The site on this BLUF domain-containing protein posed a problem of mixed chemistry: a binder had to cover a β-sheet face rich in leucine, isoleucine and valine while accommodating the charged side chains and loops around it. The starting point was a helical minibinder of 94 residues. All structures and outcomes described here were computed, not measured.

Target sequence: MKRLLYISTARSILHASELDDLLLKAREANSRVGITGLLIVGGRRFLQVLEGADEAIAATYERIRHDPRHFALVKLHDKEVGSRAFGSWAMGFEQVVDG

Starting binder, the first lead: QKSKKFIYKAYAIGFALKLFKKLVKSKKKKGINTSERRERISGLIELFREVIEEMEEIKKEFKETETGKEVKIMEKIIKVLKKMLKIMKKLKKQ

Co-folded model of the target and the binder:
Amino acid sequence: MKRLLYISTARSILHASELDDLLLKAREANSRVGITGLLIVGGRRFLQVLEGADEAIAATYERIRHDPRHFALVKLHDKEVGSRAFGSWAMGFEQVVDG
Amino acid sequence: QKSKKFIYKAYAIGFALKLFKKLVKSKKKKGINTSERRERISGLIELFREVIEEMEEIKKEFKETETGKEVKIMEKIIKVLKKMLKIMKKLKKQ
Repeated sequence: MKRLLYISTARSILHASELDDLLLKAREANSRVGITGLLIVGGRRFLQVLEGADEAIAATYERIRHDPRHFALVKLHDKEVGSRAFGSWAMGFEQVVDG
Repeated sequence: QKSKKFIYKAYAIGFALKLFKKLVKSKKKKGINTSERRERISGLIELFREVIEEMEEIKKEFKETETGKEVKIMEKIIKVLKKMLKIMKKLKKQ
């Protein structure tokens, strides 16, 4: 089982409804392939953790890497793990503010 | 070339540090320690350990081949990450 951490920058600030839609779609897709994780959003910066089977993580990351809605995507960490750190969430969500 | 890839990763972790700091500050403000909050904090503790481990490996590679400036930057990032990890461990126990 693999845990992947990456950071990226959205091309524009997502409005609340756009972010809600992104979360709904991410949770739905992640559930289908057994991925859990966490999304941390601060302004246009996205910090995301994904956990799951090696093949599911690889396929999901390739799709994300080619998504034109963000850029400056950098893989920070990619590790084989024995257990999930965020296993209760298909996509957990934390939003942080600059103020 | 290998060193260049590692330095970009170290700088990217530095950018992620800004988000981590804000997240830790947010968790300090919450007063109710639910099982869900405790589980989230436990996950962040595990994640922070892994990021620190990665930075320590990068720093080790740089000590062999690069100037002290890059190593000092990595040491500063590791120090801040370790401080945040200590805070998160305390929050888990509350």

## Trial 1: position 50

With tyrosine in place of the binder's Glu50, the design ranked far lower than the start. On helix 2, the glutamate had formed a salt bridge with target Arg3 and a hydrogen bond to target His77. The variant could not be placed reliably, plausibly because a neutral ring cannot replace that charge pairing.

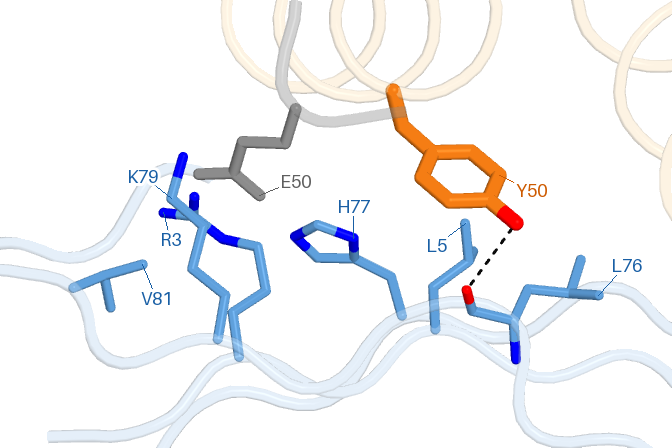
Tyrosine (orange) in place of Glu50 (gray), with target residues in blue, including Arg3, His77 and Lys79. Only one of the repeated predictions is pictured each time, with dashes for its possible hydrogen bonds; the text goes by what most predictions agree on, which may be fewer bonds.

## Trial 2: positions 13, 15, 43 and 46

Glycine in place of Ile13, valine in place of Phe15, glutamate in place of Gly43 and aspartate in place of Glu46 together ranked far lower. Ile13 had rested on target Leu76, and Glu46 had paired with target Arg3. No dependable binding mode emerged, so the contacts could not show which substitution mattered.

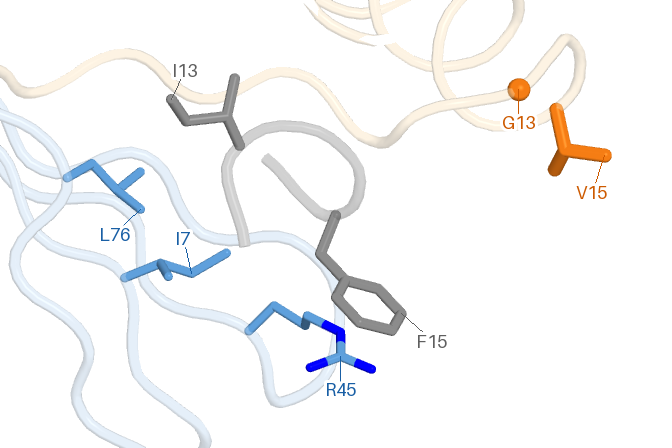
Valine in place of Phe15 and glycine in place of Ile13, overlaid on the earlier pose near target Ile7, Arg45 and Leu76.

## Trial 3: position 44

Serine in place of Leu44 ranked far lower. The helix 2 leucine had lain against target Phe86, which serine hardly reached, and the binder's Arg40 also lost that ring. A small polar group probably left this hydrophobic patch poorly covered.

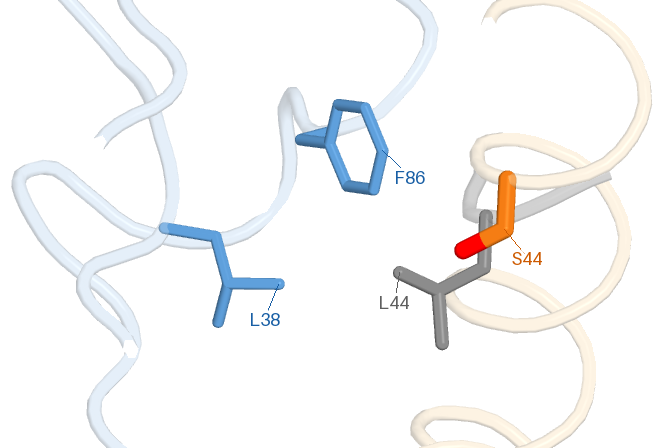
Serine in place of Leu44, beside target Leu38 and Phe86.

## Trial 4: position 55

The design ranked higher with tyrosine in place of Met55 and became the current lead. The helix 2 methionine had made no lasting target contact, whereas tyrosine hydrogen-bonded to the backbone of target Leu76. Binder Phe20 also gained target Leu5, although some packing was lost, including that of binder Ile13 on target Leu76. The reach of the tyrosine hydroxyl likely accounted for the gain.

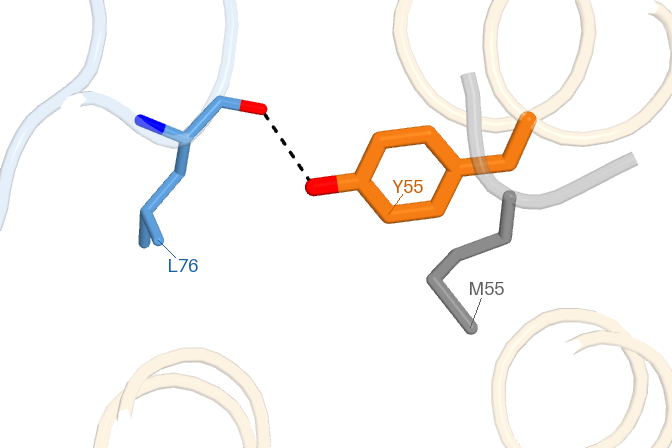
Tyrosine in place of Met55, beside target Leu76.

## Trial 5: positions 15, 19, 30 and 40

Lysine in place of Phe15, phenylalanine in place of Leu19, asparagine in place of Lys30 and lysine in place of Arg40 ranked far lower than the current lead. Phe19 spread across the sheet, and Lys40 kept the salt bridge to target Glu94. Lys15, however, put a positive charge beside target Arg45, where a neutral ring had been, so repulsion may have contributed.

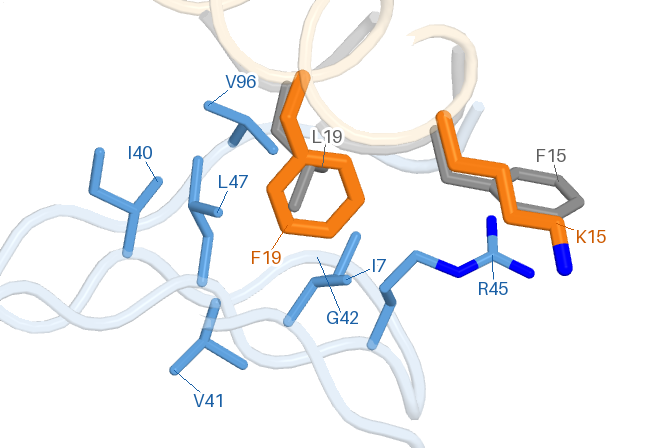
Phenylalanine in place of Leu19 and lysine in place of Phe15, near target Ile40, Arg45 and Leu47.

## Trial 6: position 19

Glutamine in place of Leu19 left the design ranking far lower. From helix 1, leucine had nestled against target Arg45 and Leu47, while glutamine only grazed target Ile40, Gly42 and Val96. Its amide seemed a poor match for this largely nonpolar surface.

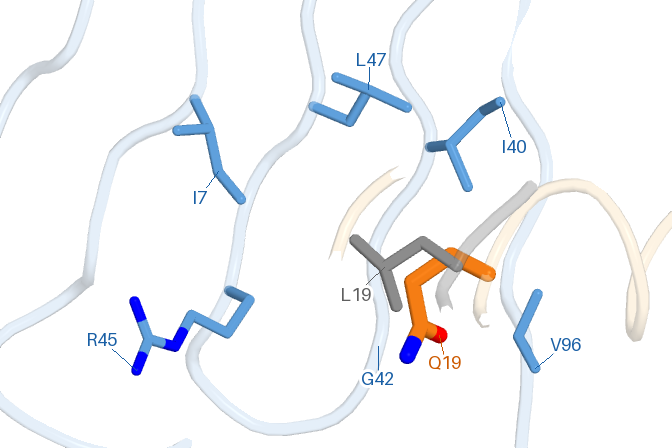
Glutamine in place of Leu19, near target Ile40, Arg45 and Leu47.

## Trial 7: position 19

Tryptophan in place of Leu19 also ranked far lower. It retained leucine's partners and added target Gly42 and Val96, but binder Phe20, Leu23 and Arg40 lost their packing on target Leu5, Ile40 and Phe86, respectively. The bulky ring apparently gained contact at its neighbours' expense.

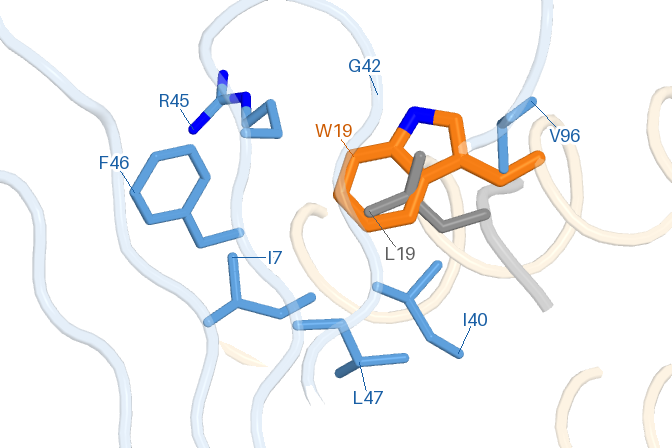
Tryptophan in place of Leu19, near target Gly42, Arg45, Leu47 and Val96.

## Trial 8: positions 19, 40, 47 and 50

This trial combined phenylalanine in place of Leu19, glutamine in place of Arg40, alanine in place of the binder's Leu47 and serine in place of Glu50, and it ranked far lower. Gln40 lacked the salt bridge to target Glu94, though binder Arg37 picked one up. Ser50 hydrogen-bonded to target Arg3 and His77 but offered no charge. Lost charge pairing was one possible cause among several.

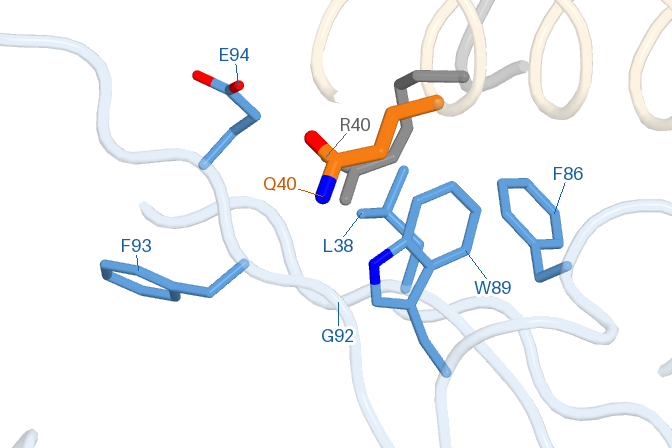
Glutamine in place of Arg40, near target Leu38, Trp89 and Glu94.

## Trial 9: positions 9, 19, 50 and 54

Tyrosine in place of Lys9, glutamate in place of Leu19 and leucine in place of both Glu50 and Glu54 ranked far lower, with no trustworthy placement on the target. The substitutions removed the carboxylates that had engaged target Arg3 and His77 and put a charge where Leu19 had met the sheet. Either could have hurt.

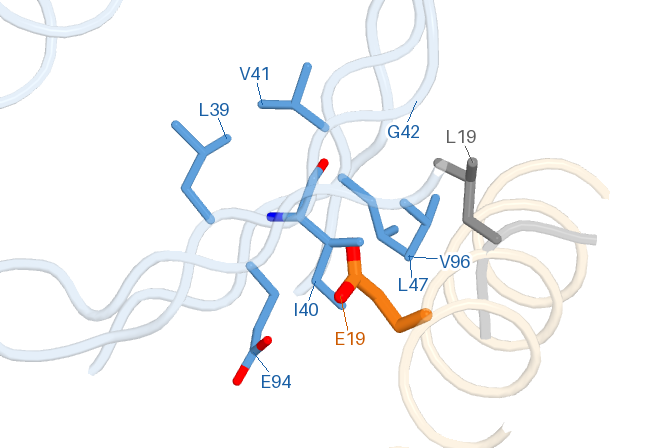
Glutamate in place of Leu19, overlaid on the earlier pose near target Ile40, Leu47 and Val96.

## Trial 10: positions 9, 16, 20 and 40

A variant with tryptophan in place of Lys9, methionine in place of Ala16, tyrosine in place of Phe20 and phenylalanine in place of Arg40 ranked lower. The binder shifted, and Tyr20 kept none of phenylalanine's contacts with target Leu5, Ile40 and Leu47. Phe40 preserved arginine's packing without its salt bridge. Extra bulk along helix 1 may have displaced it.

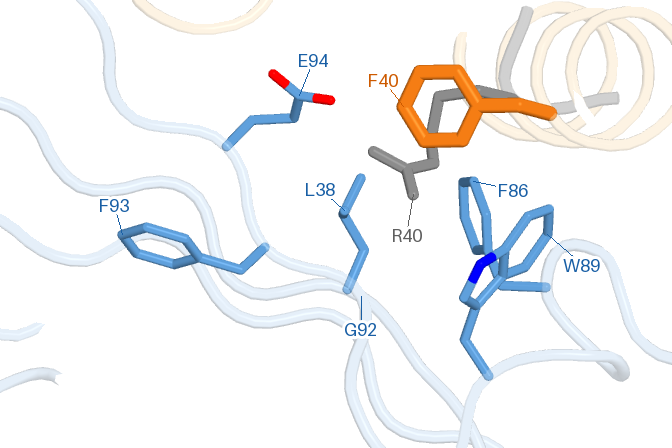
Phenylalanine in place of Arg40, near target Phe86, Trp89 and Glu94.

## Trial 11: positions 15, 22, 36 and 53

Arginine in place of Phe15, leucine in place of Lys22, tryptophan in place of Glu36 and tyrosine in place of Glu53 ranked far lower. Position 15 left target Arg45 to hydrogen-bond with target Thr9 and the backbone of target Ala72. Position 36 traded target Trp89 for Glu94, and position 53 lost its salt bridge to target Lys79. The new contacts apparently did not compensate.

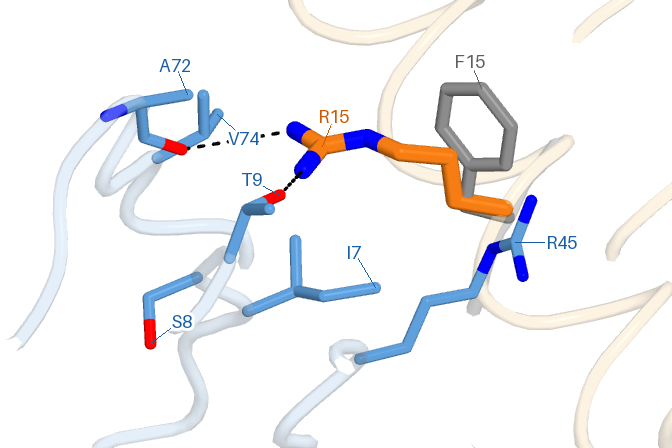
Arginine in place of Phe15, near target Ile7, Thr9, Arg45 and Ala72.

## Trial 12: positions 12, 40, 43 and 54

With tyrosine in place of Ala12, tryptophan in place of Arg40 and isoleucine in place of both Gly43 and Glu54, the design ranked far lower. Its position on the target was uncertain. Crowding was a possible cause, as was losing the bonds from Arg40 to target Glu94 and from Glu54 to target His77.

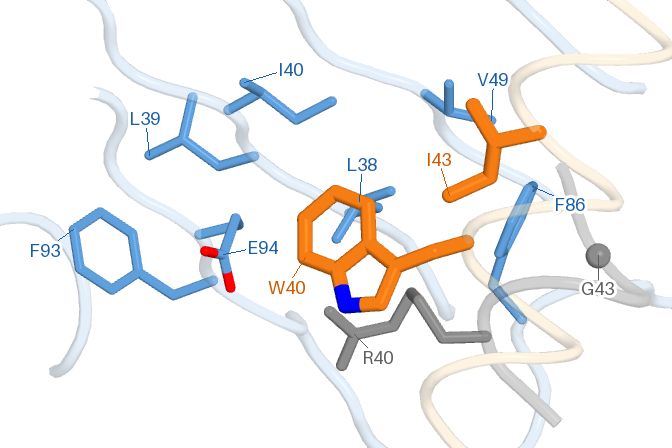
Tryptophan in place of Arg40 and isoleucine in place of Gly43, near target Leu38, Phe86 and Glu94.

## Trial 13: positions 9, 23, 39 and 40

Arginine in place of both Lys9 and Leu23, alanine in place of Glu39 and lysine in place of Arg40 ranked lower. Leu23 had covered target Ile40, Glu94 and Val96, but arginine held only the last. Arg9 left target Leu76, and Ala39 could not hydrogen-bond to target Ser88. These losses probably outweighed new packing along helix 2.

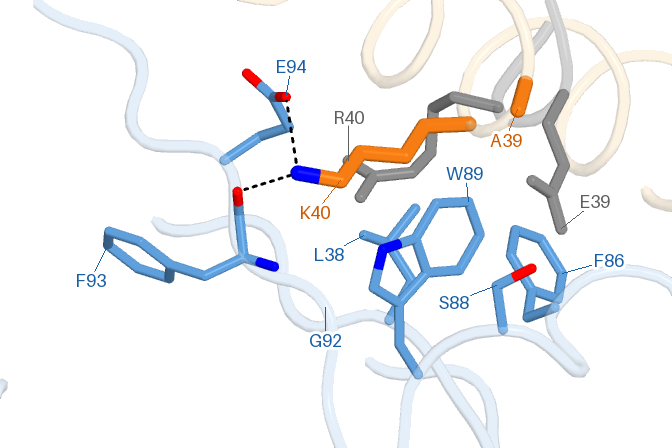
Lysine in place of Arg40 and alanine in place of Glu39, near target Ser88, Trp89 and Glu94.

## Trial 14: position 7

Valine in place of the binder's Ile7 ranked about level with the current lead and was not kept. Neither side chain steadily touched the target from this helix 1 position, so one methyl group presumably mattered little.

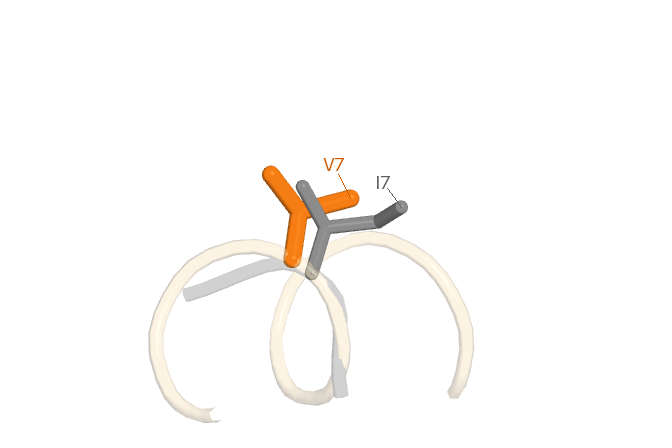
Valine in place of Ile7, with no target residue near enough to draw.

## Trial 15: position 40

Lysine in place of Arg40 left the ranking essentially unchanged, and the current lead stayed. Lysine kept the salt bridge to target Glu94 and the packing on target Leu38 and Trp89, exchanging contact with target Phe86 for a hydrogen bond to the backbone of target Phe93. This suggested that lysine alone had not caused the drops in trials 5 and 13.

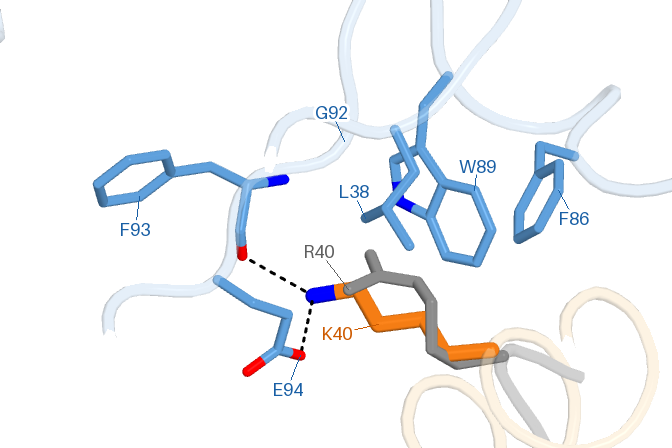
Lysine in place of Arg40, near target Trp89, Phe93 and Glu94.

## Trial 16: positions 16, 19, 40 and 44

Glycine in place of Ala16, tyrosine in place of Leu19, lysine in place of Arg40 and methionine in place of Leu44 ranked far lower. Met44 reached more of the target, but positions 16 and 19 both lost target Leu47. Uncovering that leucine, along with glycine's tendency to loosen helices, may explain the fall.

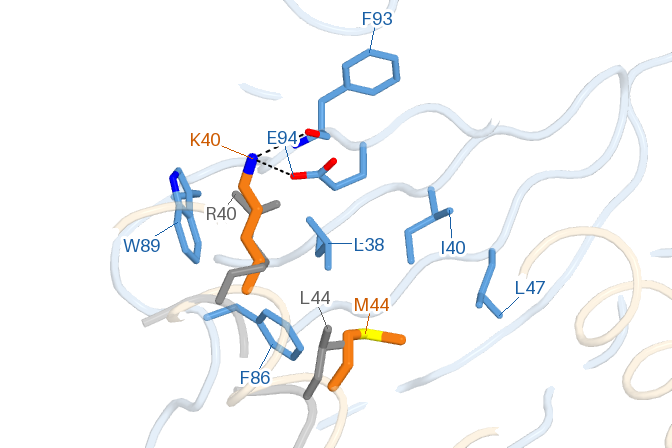
Lysine in place of Arg40 and methionine in place of Leu44, near target Leu38, Ile40, Phe86 and Glu94.

## Trial 17: positions 24, 27, 40 and 43

Isoleucine in place of Val24, phenylalanine in place of Lys27, lysine in place of Arg40 and alanine in place of Gly43 ranked higher, and all were kept. Ala43 settled against target Ala85 and Phe86, which glycine had only brushed. Phe27 lay on target Glu94 where lysine had formed a salt bridge, Lys40 behaved as before, and Ile24 made no steady target contact. The added packing plausibly helped, though no single substitution could be credited.

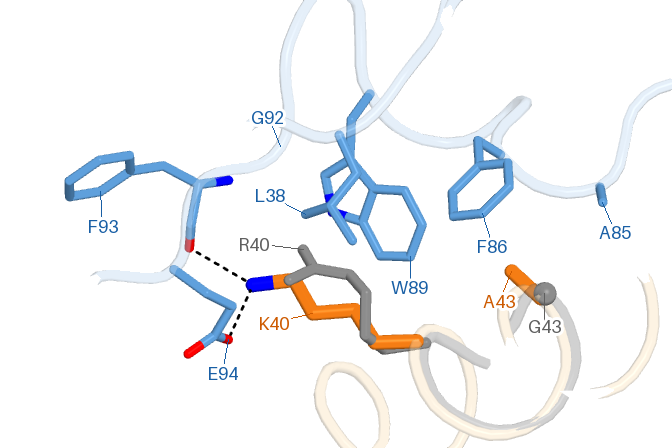
Lysine in place of Arg40 and alanine in place of Gly43, near target Ala85, Phe86 and Glu94.

## What the predictions favored

The best design came from trial 17, retained Tyr55 from trial 4, and ranked far higher than the start, with a confidently predicted interface.

Final binder: QKSKKFIYKAYAIGFALKLFKKLIKSFKKKGINTSERREKISALIELFREVIEEYEEIKKEFKETETGKEVKIMEKIIKVLKKMLKIMKKLKKQ

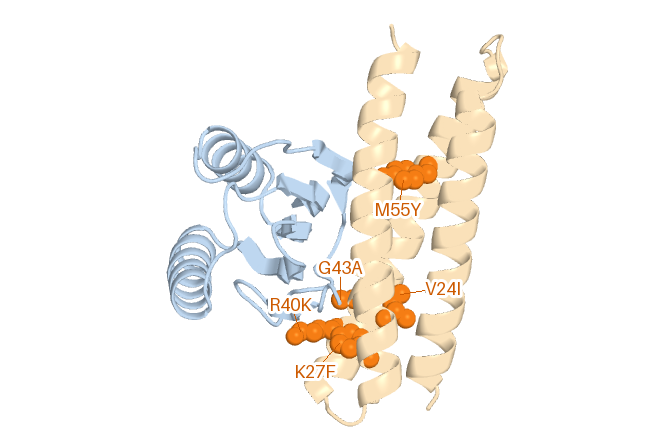
The final complex, with the target pale blue, the binder pale orange and side chains that differ from the start as orange spheres.

On binder helix 1, the predictions favored a closely fitted nonpolar face over target Leu5, Ile40 and Leu47, made of a small Ala16, an aromatic Phe20 and leucines at 19 and 23. Position 19 accepted neither polar glutamine nor bulky tryptophan.

On helix 2, they favored arginine or lysine at 40 for target Glu94, alanine at 43 and leucine at 44 for target Phe86, and tyrosine at 55 for the backbone of target Leu76. Glutamates at 50, 53 and 54 complemented target Arg3, Lys79 and His77. The evidence was firmest at positions 19, 44, 50 and 55, where single substitutions changed the ranking. Shrinking Leu44 to a polar residue or replacing Glu50 with a neutral ring was disfavored, and the combined trials also argued against crowding helix 1, adding glycines to it, or setting a positive charge beside target Arg45.